# Shaping an antibody against a plasminogen kringle

Our target was a kringle domain of human plasminogen, the precursor of the clot-dissolving enzyme plasmin. The site was mostly loops, with acidic and aromatic side chains bordered by prolines, arginines and nonpolar patches.

Target sequence: CMFGNGKGYRGKRATTVTGTPCQDWAAQEPHRHSIFTPETNPRAGLEKNYCRNPDGDVGGPWCYTTNPRKLYDYCDVPQC

Starting antibody Fv: VH: QITLKESGPTLVKPTQTLTLTCTVSGFSADKYAIHWIRQPPGKALEWLGVILPKSKTTYNAAFMSRLTITKDNSKNQVVLTMNNMDPVDTATYYCARANLKTFQLLYWGQGTLVTVSS VL: DIQMTQSPSSLSASVGDRVTITCKASQDIIANFAWYQQKPGKAPKLLIYDDDTRATGVPDRFSGSGYGTDFTFTISSLQPEDIATYFCQQSRNNAFTFGQGTKLEIK

Backbone model:
């Protein structure tokens, strides 16, 4: 579960709201990304492919998806 | 309200150095990628380069020898410097903000026309 | 470096016509692609991104499709206010490249 917008969420949810598996934060395939990586944000909890909210998005934790047609999507992480 | 505004000279002589400033409001320039794009009159958009958070830069190979992009976070500004201007560099210059998660340019400045002539 | 080749360079059509513009990428960009509209004297406006996602406020007559290297932008029923230049853009990485543009005019 998460508090607030889930910026502090460190759980192991790894699928989007539509059930798509998340891309690993350290991977650059299928989707390349430069701002939110474990290297660039070492304290943001960007571990494996777990849903995270490194930018404090009001929509809550999210991830880059393994679907090449969907860049990112939100995760359905419940409030505590 | 998110805004970007380009400022600087509108006329530059050949061989001179152009300096343009992108002043941003409604967000912190140190947290977003800021791109510079230009458009010669009647022609296509040309991407010049980007400055990322932590001031990492990437430039279009065609311009990289004479192009520098820097940030001044205390003034919430991003600065474009382009050396050795030539009449072919006459264009409207835009700064634009990418989304944090993506590479789409949702927020653009109004643009500033820079004419390079004697 | 990813090159974007757009066609046609100009197009004239009547109100109500279906308009199609294409872009070809020099390498596989999956669905990381965007379309912009630019009216004279204005900054470009994002219309379509990441395959067929319309930006907020963009009418449903605008659509996009494509995957890999071949991409299509469609206006299903051309309106007078759609006079503009349209640009494709690869959104695969931060080293952006744009198509050369398609100038759309009304007959």
């Amino acid at each position: 579960c998460m508090f607030g917008n889930g910026k502090g969420y460190r759980g192991k949810r790894a699928t989007t709201v539509t059930g798509t598996p998340c891309q690993d934060w350290a991977a650059q395939e299928p989707h390349r990304h430069s701002i939110f990586t474990p290297e660039t944000n070492p304290r943001a909890g960007l571990e494996k492919n777990y849903c995270r909210n490194p930018d404090g998005d009001v929509g809550g934790p999210w991830c880059y998806t393994t679907n090449p047609r969907k860049l990112y999507d939100y995760c359905d992480v419940p409030q505590c | 309200q998110i805004t970007l505004k380009e400022s600087g000279p509108t006329l530059v002589k050949p061989t001179q150095t152009l300096t343009l400033t992108c002043t941003v409001s409604g967000f912190s320039a140190d947290k977003y990628a800021i791109h510079w794009i230009r458009q010669p009159p009647g022609k296509a958009l040309e991407w010049l380069g980007v400055i990322l958070p932590k001031s990492k830069t990437t430039y279009n190979a065609a311009f990289m020898s004479r192009l520098t992009i820097t940030k001044d976070n205390s003034k919430n500004q991003v600065v474009l410097t382009m050396n050795n201007m030539d009449p072919v560099d006459t264009a409207t210059y835009y700064c634009a903000r990418a989304n944090l998660k993506t590479f789409q340019l949702l927020y653009w400045g109004q643009g500033t026309l820079v004419t390079v002539s004697s | 470096d990813i090159q974007m080749t757009q066609s046609p360079s100009s197009l004239s059509a009547s109100v109500g016509d279906r308009v199609t513009i294409t872009c070809k990428a020099s390498q596989d960009i999956i669905a990381n692609f965007a379309w912009y509209q630019q009216k004279p004297g204005k900054a470009p406006k994002l219309l379509i991104y990441d395959d067929d996602t319309r930006a907020t406020g963009v009418p449903d007559r605008f659509s996009g499709s494509g995957y890999g290297t071949d991409f299509t932008f469609t206006i299903s029923s051309l309106q007078p206010e759609d006079i503009a230049t349209y640009f494709c853009q690869q959104s695969r990485n931060n080293a952006f490249t744009f198509g050369q543009g398609t100038k759309l005019e009304i007959k």

Every structure and binding outcome here came from computation, and none was measured. Residues are numbered sequentially along each chain, without an antibody numbering scheme.

## The light-chain loops

We began with light-chain N32->Y, at a CDR-L1 asparagine that only grazed target H31. This mutation was expected to lower affinity. No reliable pose emerged, so contacts could not explain the loss, although the ring may have been too bulky. The starting design remained the running best.

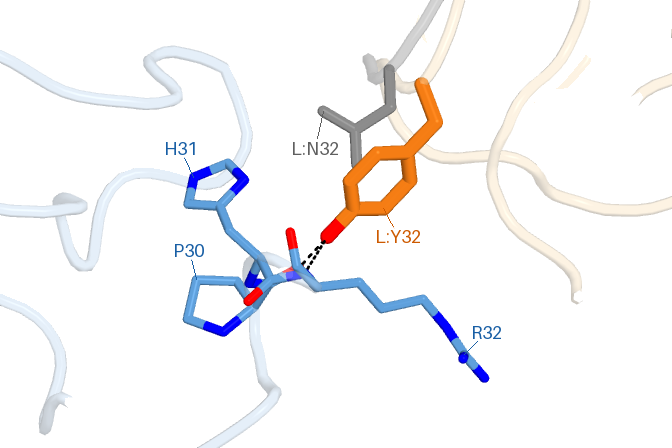
Light-chain N32->Y is shown with target P30, H31 and R32, with the old side chain gray, the new one orange and target residues blue. In every panel, a dashed line is a polar contact in that particular model; a bond that most other predictions lack is treated as absent in the text.

The next candidate combined heavy-chain T102->S with light-chain I30->S and R92->Y. The threonine had rested against target L71 and Y72, and the isoleucine against target P30 and P68. The arginine had formed a salt bridge with target E29, hydrogen-bonded to the P30 backbone and lain against R32 despite their like charges. There was reason to expect weaker binding. The complex could not be modelled with confidence; lost packing or the lost charge pair might have been responsible.

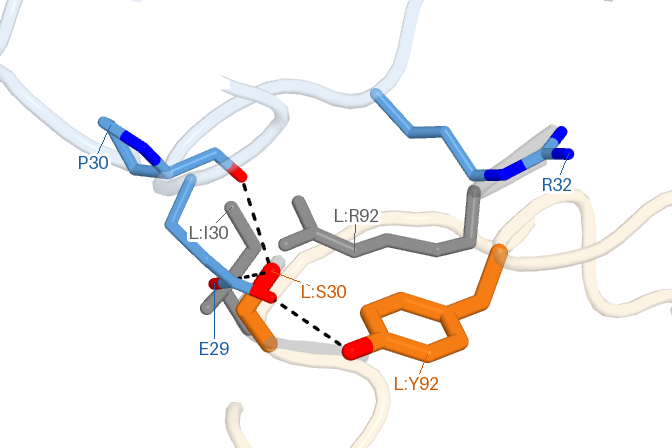
Light-chain R92->Y and I30->S appear with target E29, P30 and R32, the old binder overlaid on the new pose.

Then came light-chain I30->L alone, at that same contact with target P30 and P68. With it, the binder was predicted to grip about as well as before. Leucine kept P30 but lost P68, and some heavy-chain packing on target I35, D55 and Y72 slipped away. The position seemed to tolerate another nonpolar shape, but the mutation was not kept.

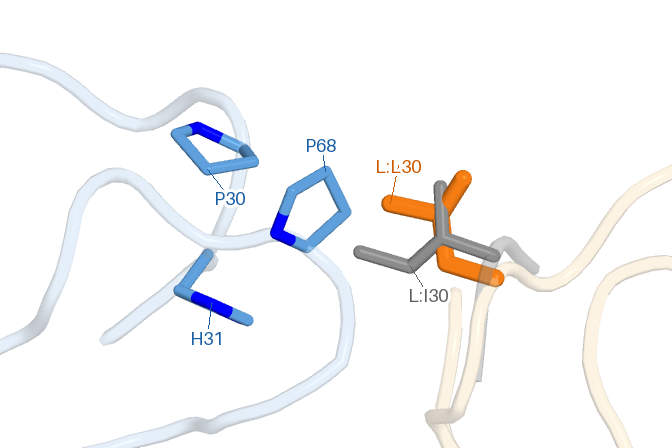
Light-chain I30->L is shown with target P30, H31 and P68.

## CDR-H3 and the acidic, aromatic pocket

Heavy-chain K101->Y replaced a lysine that formed salt bridges with target D55 and D57, lay against W62 and Y72, and hydrogen-bonded through its backbone to Y64. The predicted binding outlook was strongly negative. No dependable pose was found. Lysine offers a slender hydrocarbon stem to aromatic rings and a positive tip to acids, a combination tyrosine probably could not replace.

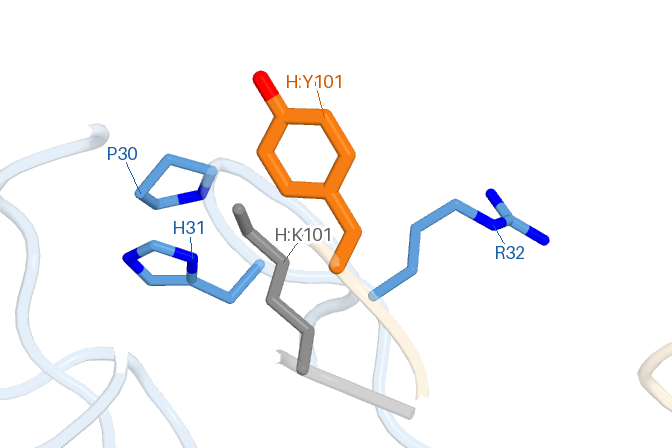
Heavy-chain K101->Y appears with target P30, H31 and R32, the old binder overlaid on the new pose.

Another candidate joined heavy-chain K101->G and F103->E with light-chain R92->H. These changed the pocket lysine, a phenylalanine touching target H33, and the arginine paired with target E29. Due to these mutations, the predicted interaction was severely undermined. The binder's placement was uncertain. Removing positive charges and adding an acid plausibly suited this site poorly, though no single mutation could be blamed.

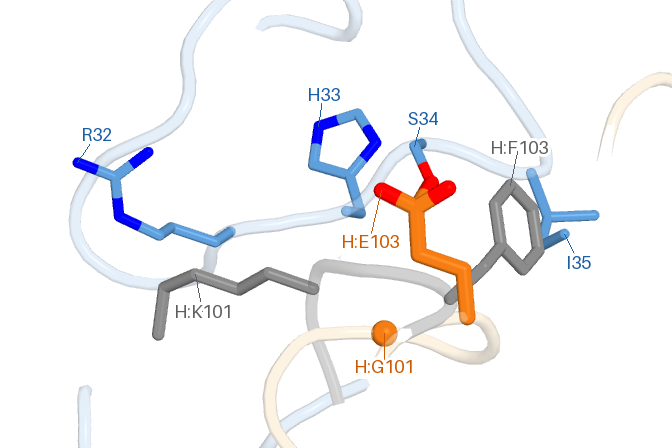
Heavy-chain K101->G and F103->E appear with target R32, H33, S34 and I35, the old binder overlaid on the new pose.

## Around target R69, E29 and F36

Still working from the starting design, we came to light-chain A31->V, D51->A and A95->P. A31 had touched target R69, D51 had formed a salt bridge with it, and A95 in CDR-L3 had no lasting target contact. Together, the mutations were expected to raise affinity, and this candidate became the running best.

Valine stayed against target R69, while neither the new alanine nor the proline steadily touched the target. Some packing on target P30 and Y72 also disappeared. A fuller fit from valine or a stiffer loop from proline might have compensated, but the contacts did not explain the gain.

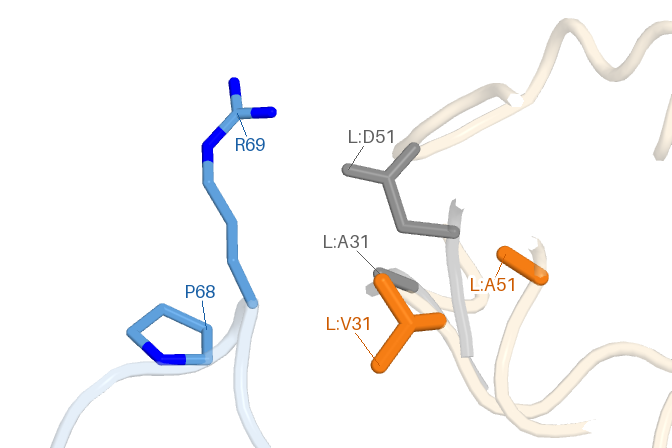
Light-chain A31->V and D51->A are shown with target P68 and R69.

On that background came heavy-chain P53->V and L100->I with light-chain R92->H. The proline had leaned on target I35 and the leucine on F36, while the arginine engaged E29, P30 and R32. There was reason to expect much weaker binding. No trustworthy pose resulted. Histidine, shorter and mostly neutral, probably substituted poorly for arginine, although the heavy-chain mutations could also have contributed.

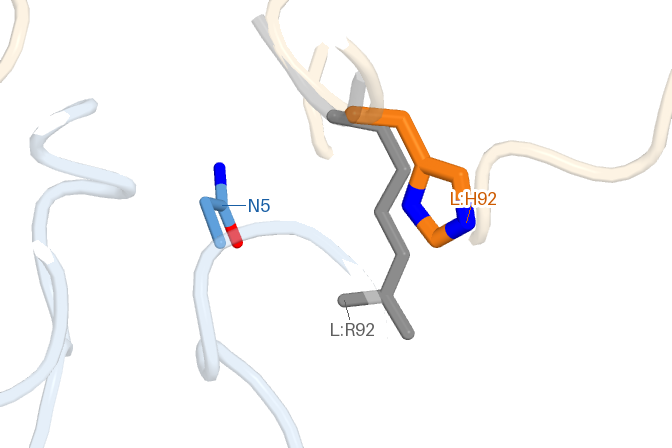
Light-chain R92->H appears with target N5, the old binder overlaid on the new pose.

Light-chain R92->Y was then tried alone. In the running best, this arginine paired with target E29, packed against R32 and made hydrogen bonds with P30 and R32. With tyrosine, the binder was predicted to grip far worse. The pose was again unresolved, but this time the loss belonged to one mutation, suggesting that arginine's charge and reach outweighed any repulsion from target R32.

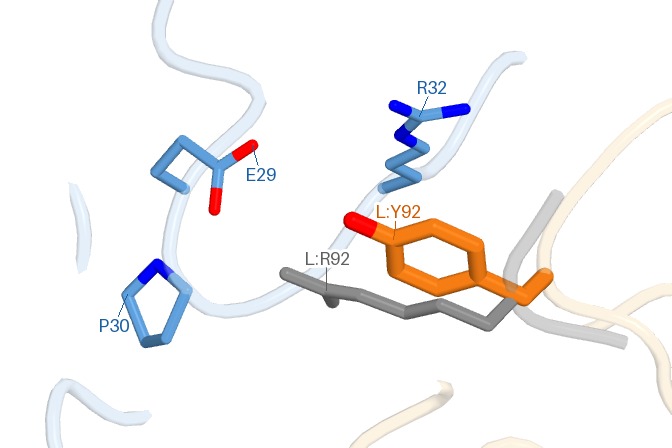
Light-chain R92->Y is shown with target E29, P30 and R32.

Heavy-chain L100->M changed the CDR-H3 leucine resting on target F36. The predicted binding outlook was neutral, and leucine stayed. Methionine kept F36 and reached target D55. Elsewhere, packing on target Y72 was gained, while some on R32, H33 and P68 was lost, so the changes may have cancelled out.

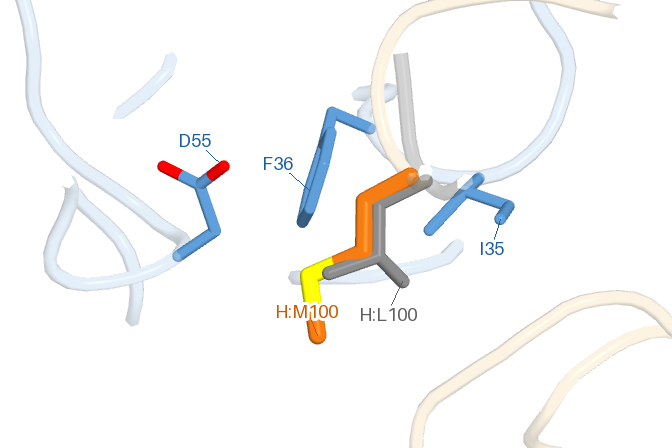
Heavy-chain L100->M is shown with target I35, F36 and D55.

## Around target P30, P68 and L71

Next, heavy-chain F103->T arrived with light-chain I30->M. The phenylalanine had lain across target R32, H33 and S34, whereas the isoleucine only brushed P30, H31 and P68. Due to this pair, the modelled interaction was reinforced, and both mutations entered the running best.

Threonine made no persistent target contact, methionine settled against target P30 and P68, and heavy-chain T102 regained target Y72. Methionine's reach may have helped, or removing the ring may have let CDR-H3 settle; the pair did not separate these possibilities.

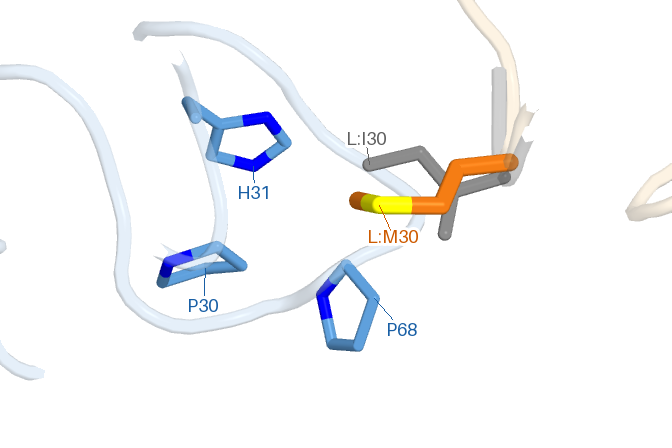
Light-chain I30->M is shown with target P30, H31 and P68.

Light-chain D50->L replaced a CDR-L2 aspartate that by then scarcely met target L71. This mutation was expected to raise affinity, and it was carried forward. Leucine packed against L71, and light-chain M30 added target H31. A nonpolar partner probably suited L71 better than a carboxylate, which is costly to take out of water.

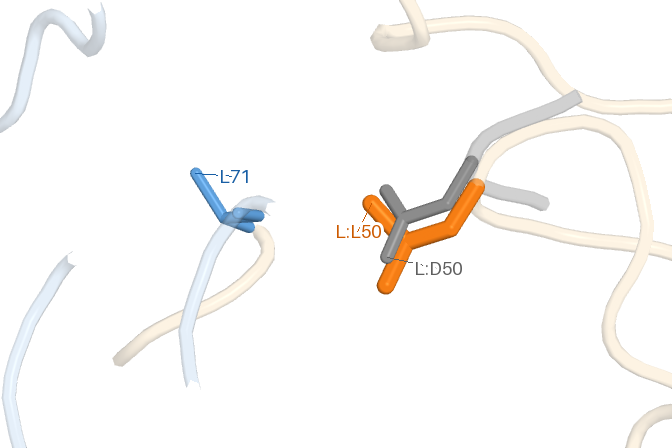
Light-chain D50->L is shown with target L71.

The following candidate carried light-chain V31->D, R92->E and N93->R. The valine had touched target R69, the arginine had engaged E29, P30 and R32, and the asparagine had hydrogen-bonded to R32. There was reason to expect far weaker binding. No convincing pose remained. Glutamate might have repelled target E29, and the new arginine target R32, but their effects were not isolated.

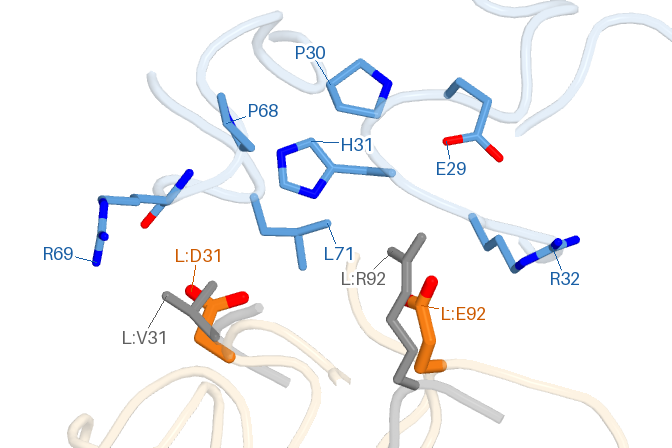
Light-chain R92->E and V31->D are shown with target residues including E29, P30, R32 and R69.

## Across the rim and the pocket

Heavy-chain L52->K and K54->N, both in CDR-H2, came with light-chain M30->G. The leucine had rested on target I35, the lysine had hydrogen-bonded to the T40 backbone, and the methionine had covered P30, H31 and P68. With these mutations, the binder was predicted to grip less well.

The new lysine still touched target I35, but heavy-chain P53 no longer did. Asparagine only skimmed target T40, and glycine held no stable contact. The loss plausibly reflected thinner contact from both chains.

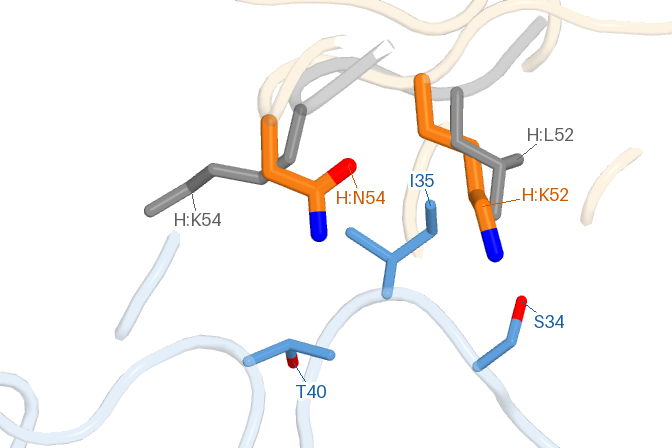
Heavy-chain L52->K and K54->N are shown with target S34, I35 and T40.

Light-chain N32->R and L50->D changed an asparagine with no regular target partner and the leucine against target L71. The predicted binding outlook was negative. Both new side chains touched L71, while some packing on target I35 and H31 was lost. Charged groups probably made poor neighbors for L71, consistent with the earlier single mutation at light-chain position 50.

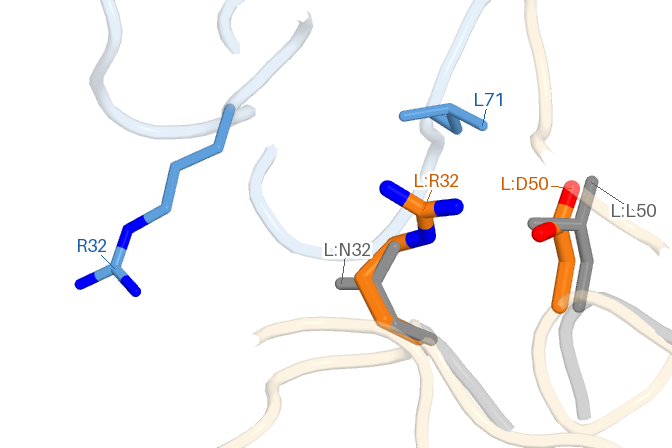
Light-chain L50->D and N32->R are shown with target R32 and L71.

Heavy-chain K101->M replaced the lysine that paired with target D55 and D57 and lay against W62 and Y72. Due to this mutation, the predicted interaction was greatly undermined. Methionine preserved the aromatic packing and the backbone hydrogen bond to target Y64, but the salt bridges vanished. Light-chain L50 gained target Y72, and light-chain M30 lost target H31. With so much else retained, the missing charge was the likeliest cause.

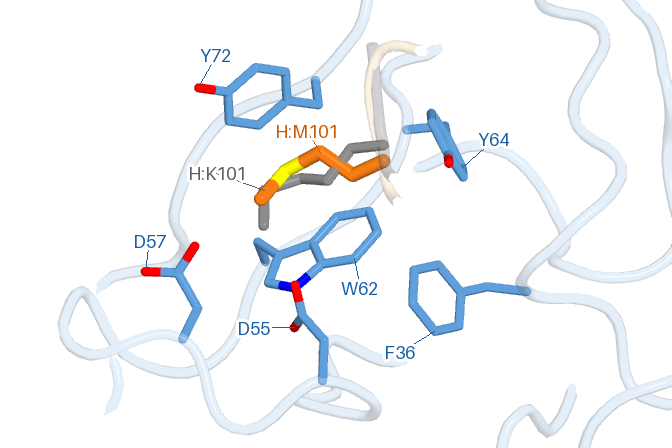
Heavy-chain K101->M is shown with target F36, D55, D57, W62, Y64 and Y72.

## The whole interface

The best design overall carried heavy-chain F103->T and light-chain I30->M, A31->V, D50->L, D51->A and A95->P. It was predicted to bind far better than the start, with moderate confidence in its modelled interface.

Final antibody Fv: VH: QITLKESGPTLVKPTQTLTLTCTVSGFSADKYAIHWIRQPPGKALEWLGVILPKSKTTYNAAFMSRLTITKDNSKNQVVLTMNNMDPVDTATYYCARANLKTTQLLYWGQGTLVTVSS VL: DIQMTQSPSSLSASVGDRVTITCKASQDIMVNFAWYQQKPGKAPKLLIYLADTRATGVPDRFSGSGYGTDFTFTISSLQPEDIATYFCQQSRNNPFTFGQGTKLEIK

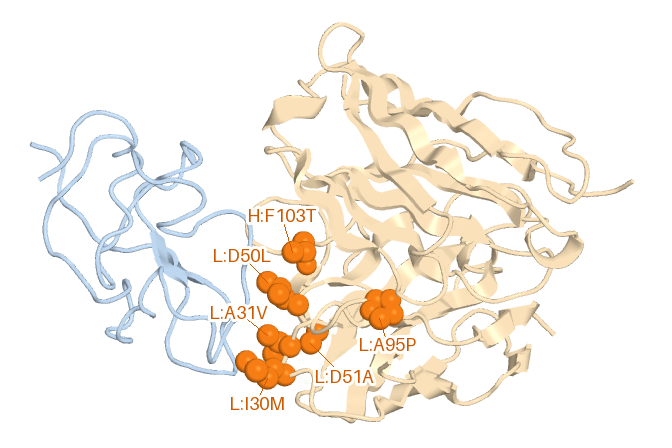
The whole final complex is shown with the target pale blue, the binder pale orange and side chains that differ from the start as orange spheres.

So what did this target want? Above all, the predictions favored lysine at heavy-chain 101, reaching past target W62 and Y72 to D55 and D57, and arginine at light-chain 92, paired with target E29.

Around these, they favored nonpolar packing, most clearly leucine at light-chain 50 against target L71. Leucine and methionine served about equally at heavy-chain 100 against target F36. Light-chain M30 on the target's prolines, light-chain V31 on target R69, a smaller residue at heavy-chain 103 and the original CDR-H2 contacts with target I35 and T40 had support only from grouped mutations.

The predictions argued against tyrosine at light-chain 32, charge beside target L71 and, less certainly, very small residues at light-chain 30. Most of all, they argued against replacing heavy-chain K101 or light-chain R92.